The nanobody covers a largely helical surface, rich in arginine and lysine, on an XRE family transcriptional regulator from Eubacteriales.

Target sequence: MDANYREIGRRIARRRKQLGLKQSEVEELADIGYKYLSNIERGISIPSIEVILRLSAALDTTPDEFLVGTAHTENEDWKQVAQLLSTLSPAQLKLARSLLVWLSEQELA

Starting nanobody: QVQLQESGGGLVQPGGSLRLSCAASGSVSSIVDMGWYRQPPGKQREWVATIWDDGETDYADSVKGRFAISRDNAKNTVYLQMNDLKPEDTAVYYCNADTPDDESWGQGTQVTVSS

Computed backbone of the complex, before any changes:
């Protein structure tokens, strides 16, 4: 589980604590399953957009309180690769796509 | 599965200081965060402070600058240092710990700020 989801969960927990609510009370207000909020707050479960909206409403706030500044992944090396891809011709991109599919199927030690 | 034991409550004059302790036992390795809540007489319980598993701290606006939460990992104990106490800080103070499966609460310790 990368750090972005852990940070989102902490912000949800922080807002809940600020409002003086228990996890079970928020689960009821947001109409989400038993113990699901605990998993979200720990970064174990990745909440859907709909769940984020329900939690925002239940916690009297907006999704940006939970999400702003968390868009970066734990590993941003892919952006450097993406930048290289943007310089390629259509023919090179077709080959690169095939190579990336092949690579994604490999188990690296 | 986590048991919490508060201590350190008592009677103190306005402007005084008090330090609460909360010792955790049981499945302590599963604790994600610990903190303090309080219930003033005739009012609903309110959040006071939290210390997270990475050591960051958060405080309610009403106590920021006067209270400090800290943790002694060797003793599995969280402390709440309360300075510049005011009559409105009078409450039963509860220790809380969140784990992946549930939350645990202590039985509470009374803090009374009275002249």
């Amino acid at each position: 589980m990368d750090a972005n989801y852990r940070e989102i969960g902490r912000r949800i927990a922080r807002r809940r604590k600020q409002l003086g609510l228990k996890q079970s009370e928020v689960e009821e207000l947001a109409d989400i399953g038993y113990k699901y909020l605990s998993n979200i707050e720990r970064g174990i479960s990745i909440p859907s957009i709909e769940v984020i909206l329900r939690l925002s409403a239940a916690l009297d706030t907006t999704p940006d309180e939970f999400l702003v500044g968390t868009a970066h992944t734990e590993n941003e090396d892919w952006k450097q690769v993406a930048q290289l891809l943007s310089t390629l011709s259509p023919a090179q991109l077709k080959l690169a796509r095939s190579l990336l599919v092949w690579l994604s199927e490999q188990e690296l030690a | 599965q986590v048991q919490l034991q508060e201590s350190g409550g008592g009677l103190v004059q306005p402007g005084g200081s008090l330090r609460l302790s909360c010792a955790a036992s049981g499945s302590v390795s599963s604790i994600v965060d610990m903190g303090w809540y309080r219930q003033p007489p005739g009012k609903q319980r309110e959040w006071v402070a939290t210390i997270w598993d990475d050591g960051e701290t958060d405080y309610a606006d009403s106590v920021k600058g006067r209270f400090a939460i800290s943790r002694d990992n060797a003793k599995n104990t969280v402390y709440l240092q309360m300075n510049d106490l005011k009559p409105e800080d009078t409450a039963v103070y509860y220790c809380n710990a969140d784990t992946p499966d549930d939350e645990s609460w202590g039985q509470g310790t009374q803090v009374t700020v009275s002249s």

Every structure and outcome here is a computed view of the interface, not a laboratory measurement. Numbering runs sequentially along each chain, without an antibody scheme, and all mutations are in the nanobody.

At the start, CDR2 faces the target's Arg6, Arg10 and Arg14, while CDR1 and CDR3 both reach its Lys17. This design is the first lead, and each step modifies the current lead.

## Step 1: W52S

With the starting design as the baseline, W52S lowers predicted affinity. In CDR2, Trp52 lies against the target's Arg10, Ala13, Arg14 and Lys17, offering a broad ring to their aliphatic portions. Serine probably leaves that space unfilled, and the variant cannot be placed reliably on the target. Trp52 stays.

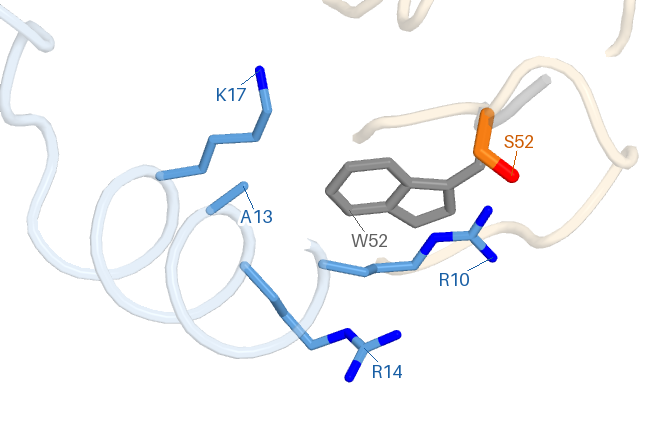
W52S laid onto the earlier design's pose, with the old side chain gray, the new one orange, and target residues Arg10, Ala13, Arg14 and Lys17 blue. These views use one predicted model apiece and draw its polar contacts as dashes; the text follows the consensus of the predictions, so the two can differ.

## Step 2: N96Q

N96Q deserves a look because it improves predicted binding. This CDR3 residue only grazes the target's Lys17, both before and after gaining a methylene group, so the contacts do not explain the gain. The variant becomes the current lead.

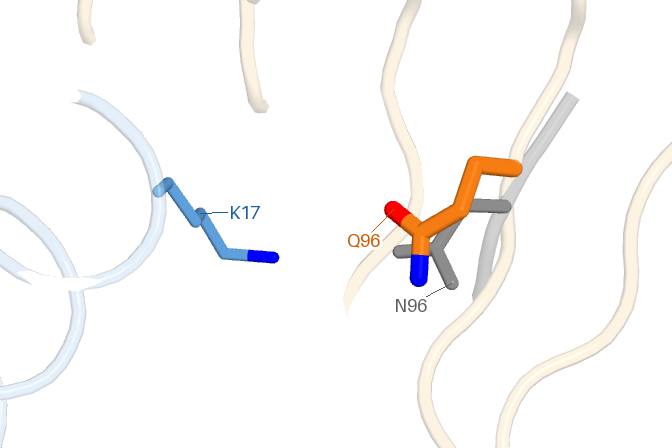
N96Q beside the target's Lys17.

## Step 3: D33N and D98E

The D33N/D98E variant's affinity is estimated to be higher than the current lead's. In CDR1, Asn33 gives up the salt bridge to the target's Lys17. In CDR3, the longer Glu98 keeps its bridges to the target's Arg16 and Lys17, despite the like charge of nearby Glu41.

Elsewhere, binder Trp47, Glu56 and Asp101 gain contacts with target Arg14, Arg10 and Tyr34, respectively. Binder Thr50 and Trp52 ease away from Lys17, and Asp53 loses its bridge to Arg10. The interface may settle better overall, but neither mutation can be credited alone. Both are kept.

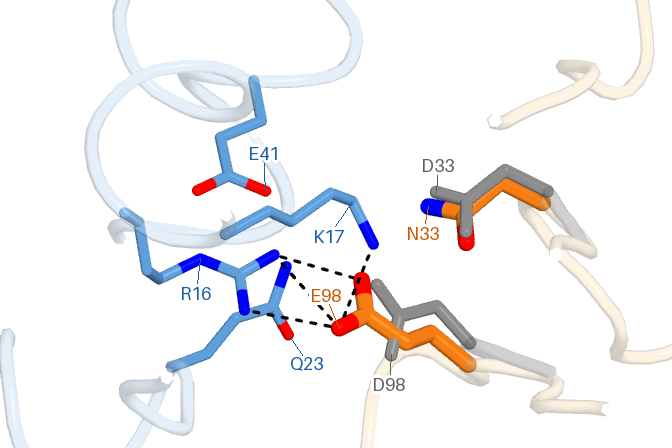
D98E and D33N with the target's Arg16, Lys17, Gln23 and Glu41.

## Step 4: D53S and D54T

As for D53S with D54T, predicted binding is essentially unaffected. These CDR2 aspartates lose their salt bridges to the target's Arg6 and Arg10, leaving only Thr54 resting against Arg6. Binder Asp58 picks up a bridge to Arg10, which may compensate. The current lead stands.

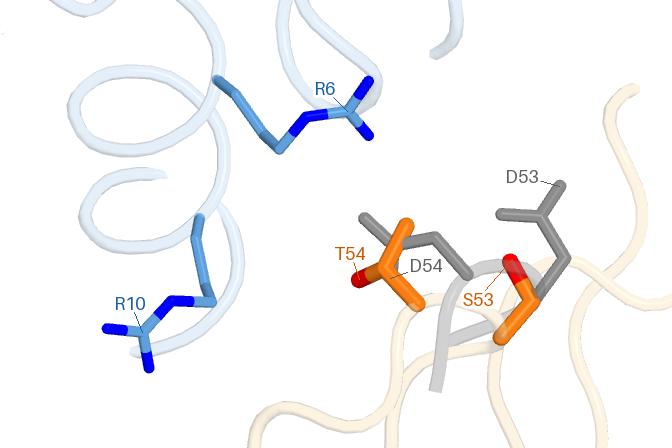
D54T and D53S with the target's Arg6 and Arg10.

## Step 5: N33H and D58N

Against the current lead, N33H with D58N sharply lowers predicted affinity. His33, like the asparagine it replaces, only brushes the target's Lys17. In CDR2, Asn58 still touches the target's Arg14 but lacks the charge for a salt bridge, a plausible cause of the drop. Despite new contacts elsewhere, binder Trp47 also loses Arg14, and Asp101 loses target Tyr34 and Lys35. Neither mutation is kept.

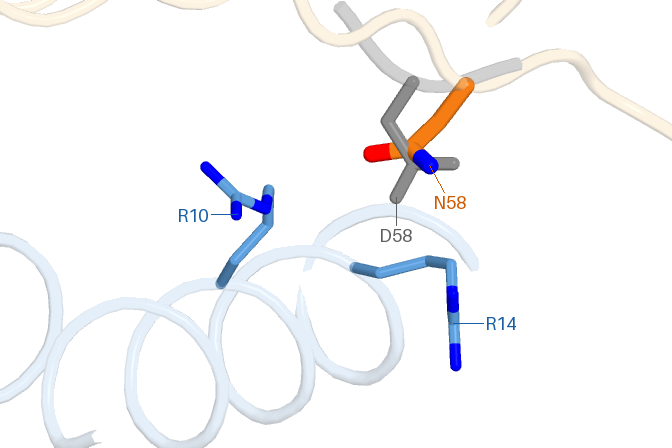
D58N with the target's Arg10 and Arg14.

## Step 6: T50E

T50E merits attention because it severely impairs predicted binding. Thr50 in CDR2 scarcely reaches the target's Lys17, whereas Glu50 lies against it and forms a salt bridge. The contacts alone do not explain the loss. Perhaps burying a larger, charged group near binder Glu98 costs more than the bridge returns. Thr50 stays.

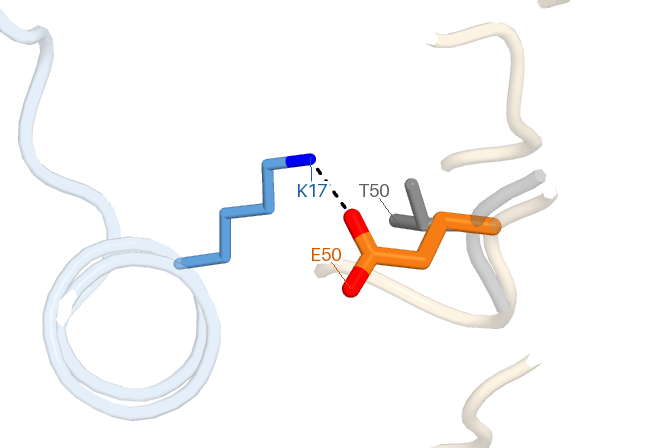
T50E beside the target's Lys17.

## Step 7: E98Q and E103W

The E98Q/E103W variant's estimated affinity is far below the current lead's. Glutamine removes the charge that pairs with the target's Arg16 and Lys17, while tryptophan replaces a CDR3 acid resting on its Lys22. No reliable pose emerges. Lost charge complementarity is a likely cause, though either mutation could be responsible, and both are discarded.

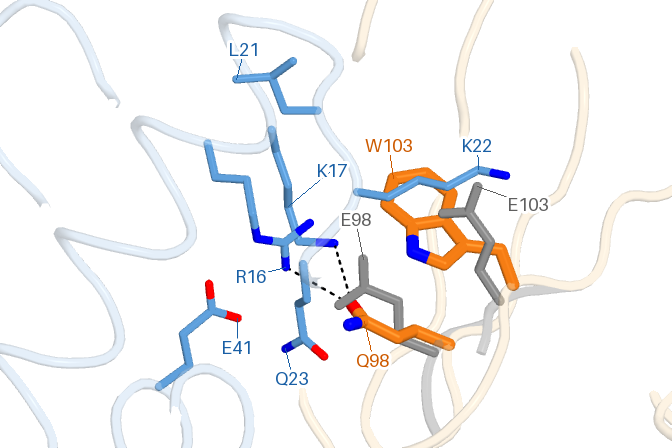
E98Q and E103W with target residues including Arg16, Lys17, Lys22 and Glu41.

## Step 8: E56V and D101N

Turning to E56V with D101N, predicted binding improves. In CDR2, Val56 lies against the target's Arg10, as the glutamate did. In CDR3, Asp101 trades a hydrogen bond to target Tyr34 and a salt bridge to Lys35 for a wider network. Asn101 rests against both residues, hydrogen-bonds to target Glu27 and makes a backbone hydrogen bond to target Gln23.

An amide can donate a hydrogen bond to a glutamate that an aspartate would repel. That may explain the gain, although Val56 could contribute. Both mutations enter the current lead.

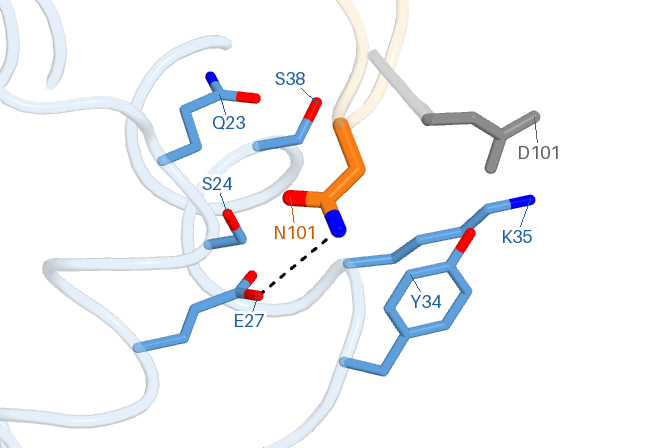
D101N with target residues including Gln23, Glu27, Tyr34 and Lys35.

## Step 9: E98W and E103Y

Relative to the current lead, E98W with E103Y greatly reduces predicted affinity. Aromatic rings replace the CDR3 acids facing the target's Arg16, Lys17 and Lys22, and no dependable pose is found. Rings can lie against basic side chains, but here they apparently cannot substitute for the carboxylates. Both glutamates stay.

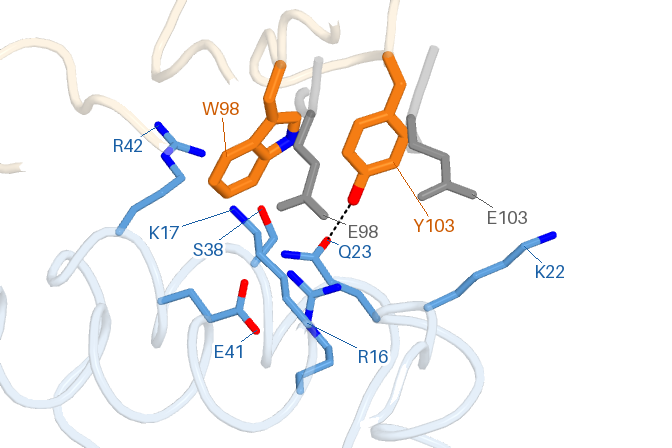
E98W and E103Y with target residues including Arg16, Lys17, Lys22 and Glu41.

## Step 10: V32I and D58T

V32I with D58T is worth examining because it strongly impairs predicted binding. Ile32 in CDR1 preserves the contact with the target's Arg42. Thr58 touches the target's Arg14 without a salt bridge, and binder Asn101 loses target Gln23, Glu27 and Tyr34. The parallel with step 5 suggests that position 58 needs its charge, though neither step isolates it. The pair is dropped.

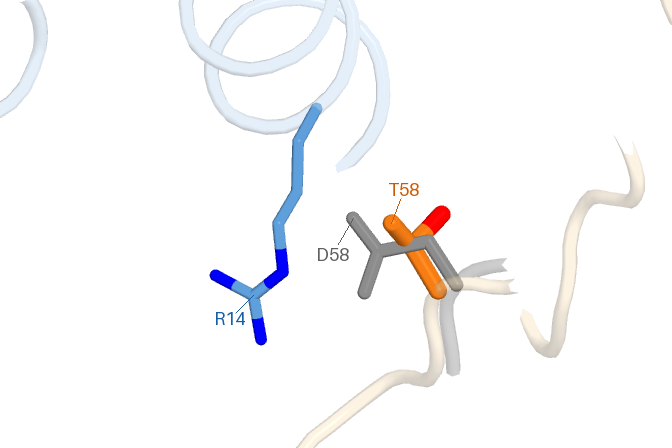
D58T beside the target's Arg14.

## Step 11: D54W and N101S

The D54W/N101S variant's affinity is estimated to be lower than the current lead's. Trp54 lies against the target's Arg6 and Arg42 but gives up the bridges to Arg6 and Arg10, and binder Asp53 loses its own bridge. Ser101 retains only the contact with target Lys35. Since step 4 tolerated losing those CDR2 bridges, the missing Asn101 network or the bulky tryptophan is the likelier cause. Neither mutation is kept.

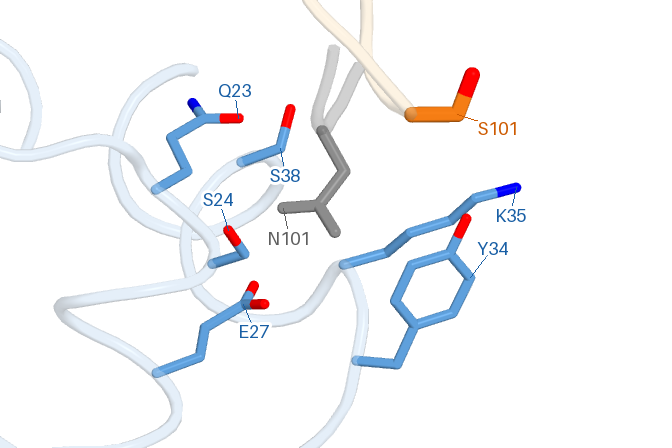
N101S with target residues including Gln23, Glu27, Tyr34 and Lys35.

## Step 12: Q96N

In the case of Q96N, predicted binding hardly changes. Either amide only skims the target's Lys17. This reverses step 2, so the earlier benefit may depend on the surrounding sequence. The current lead retains Gln96.

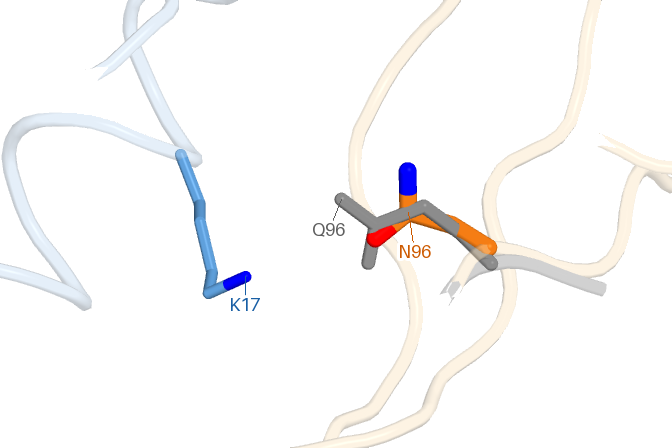
Q96N beside the target's Lys17.

## Step 13: D102H

With the current lead as the baseline, D102H leaves predicted affinity about level. Both side chains at this CDR3 position make only glancing contact with the target's Gln23, which probably explains the tolerance. Asp102 stays.

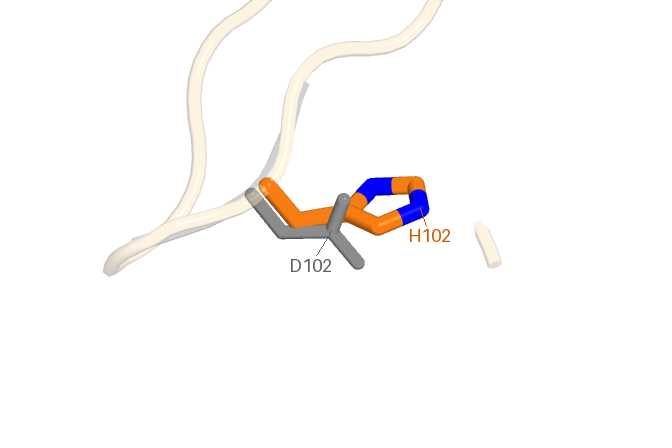
D102H, with no target residue close enough to be drawn.

## Step 14: E98R and P100Y

E98R with P100Y deserves a look because it greatly weakens predicted binding. Arginine reverses the charge facing the target's Arg16 and Lys17. Tyrosine replaces a CDR3 proline that lightly touches the target's Gln23, Ser38 and Arg42. The variant has no trustworthy pose, perhaps because of repulsion, an altered loop shape or both. It is set aside.

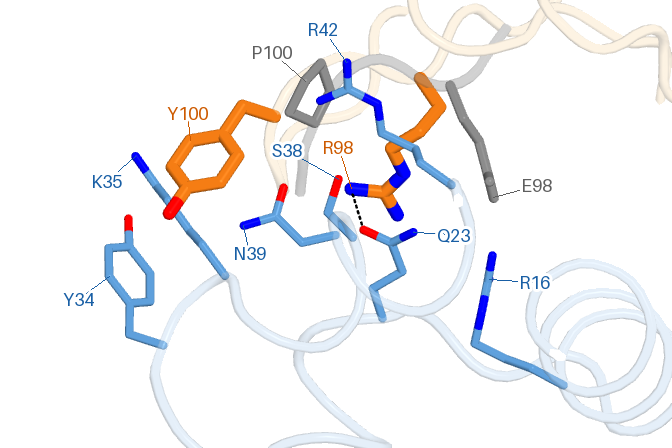
E98R and P100Y with target residues including Arg16, Gln23, Ser38 and Arg42.

## Step 15: T50G and D102N

The T50G/D102N variant's estimated affinity falls below the current lead's. The light contacts of Thr50 with target Lys17 and of Asp102 with target Gln23 disappear, and framework Trp47 loses target Gln18. Because position 102 tolerated histidine, glycine is the more likely culprit, perhaps by removing support for Trp47. Neither mutation is kept.

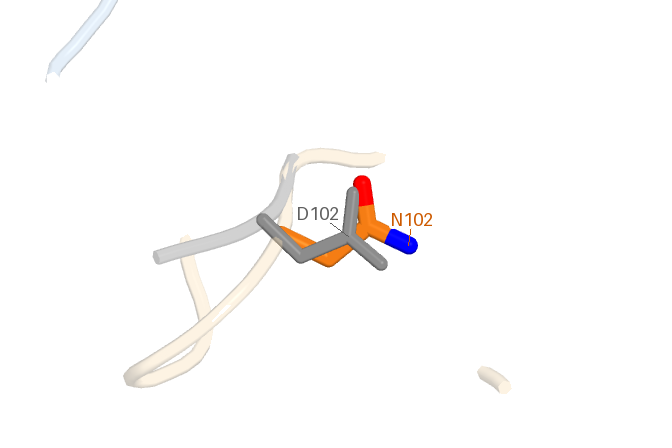
D102N, with no target residue close enough to be drawn.

## Step 16: T50E and V56E

As for T50E with V56E, predicted binding suffers badly. Glu50 again forms a salt bridge to the target's Lys17, while the restored Glu56 lies against its Arg10 much as valine does. T50E alone caused a large drop in step 6, so it is probably the main cause here. The current lead stands.

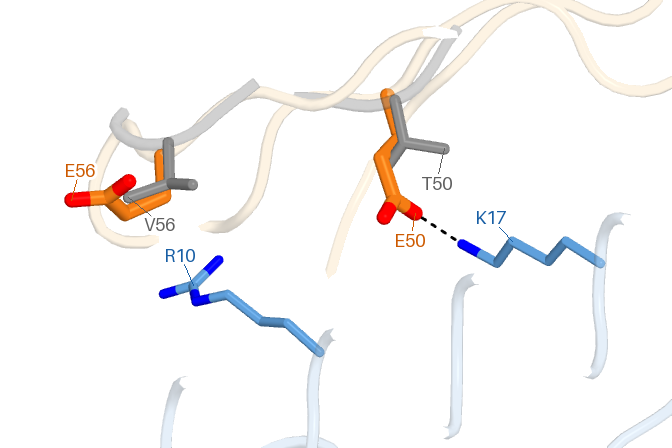
V56E and T50E with the target's Arg10 and Lys17.

## Step 17: E98V and N101L

Compared with the current lead, E98V with N101L lowers predicted affinity steeply. Val98 makes no lasting target contact, leaving the bridges to Arg16 and Lys17 broken. Leu101 replaces the asparagine's network with a backbone hydrogen bond to target Lys35, and binder Glu103 leaves target Lys22. Hydrocarbon side chains appear ill suited to these polar partners, and both are discarded.

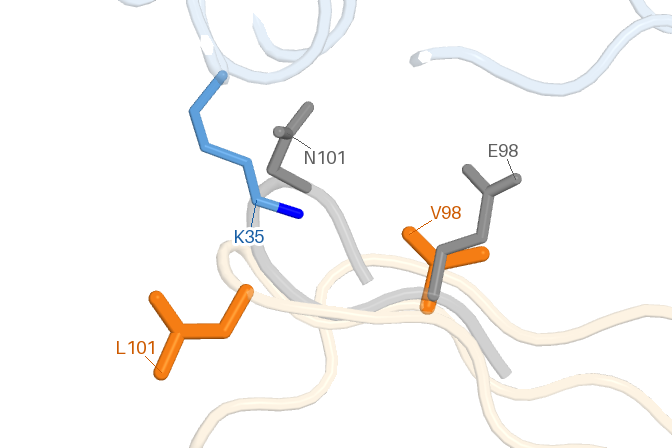
N101L and E98V with the target's Lys35, the old binder laid onto the new pose.

## Step 18: E98F and P100S

E98F with P100S merits attention because it severely impairs predicted binding. Phe98 lies against the target's Gln23 instead of bridging Arg16 and Lys17. Ser100 makes a backbone hydrogen bond to target Ser38, but binder Asn101 loses target Gln23, Glu27 and Tyr34. The new contacts apparently cannot offset these losses, and the pair is dropped.

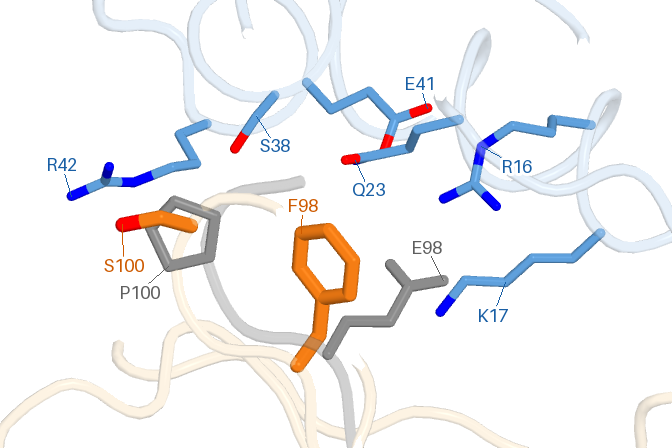
E98F and P100S with target residues including Arg16, Lys17, Gln23 and Ser38.

## The resulting design

The best design is the lead from step 8, carrying D33N, E56V, N96Q, D98E and D101N. Its interface is modelled with confidence, and it is predicted to bind far better than the starting nanobody.

Final sequence: QVQLQESGGGLVQPGGSLRLSCAASGSVSSIVNMGWYRQPPGKQREWVATIWDDGVTDYADSVKGRFAISRDNAKNTVYLQMNDLKPEDTAVYYCQAETPNDESWGQGTQVTVSS

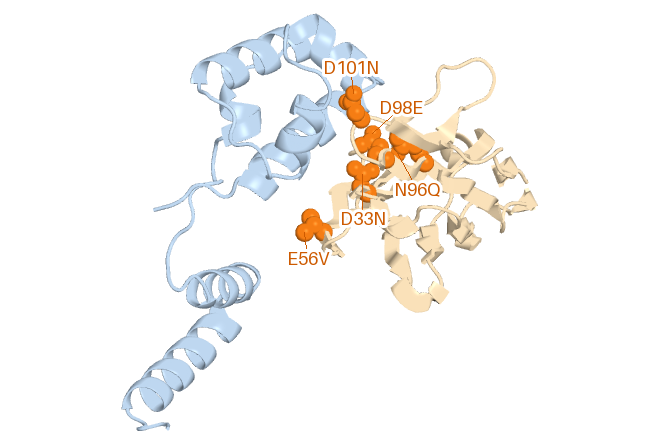
The final complex, with the target pale blue, the binder pale orange and the side chains that differ from the start as orange spheres.

## What the target wants

The predictions favor acids at particular sites. Binder Glu98 pairs with target Arg16 and Lys17, and Asp58 with Arg14, which also engages framework Asp61 and the backbone of Tyr59. Every variant lacking the acid at 58 or 98 fares far worse, although each carries a second mutation.

They also favor a large aromatic at binder position 52, against target Arg10 and Ala13, with Trp47 covering Arg14, Lys17 and Gln18. At position 101, asparagine appears to suit the mixed surface of target Gln23, Glu27, Tyr34 and Lys35. Binder Val32, Val56 and Glu103 round out the interface against target Arg42, Arg10 and Lys22, while positions 53, 54, 96 and 102 tolerate some substitution.

The predictions argue against shrinking Trp52, neutralizing position 58 or 98, and replacing Thr50 with glutamate or, less certainly, glycine. Even on this basic surface, an extra salt bridge does not guarantee better predicted binding.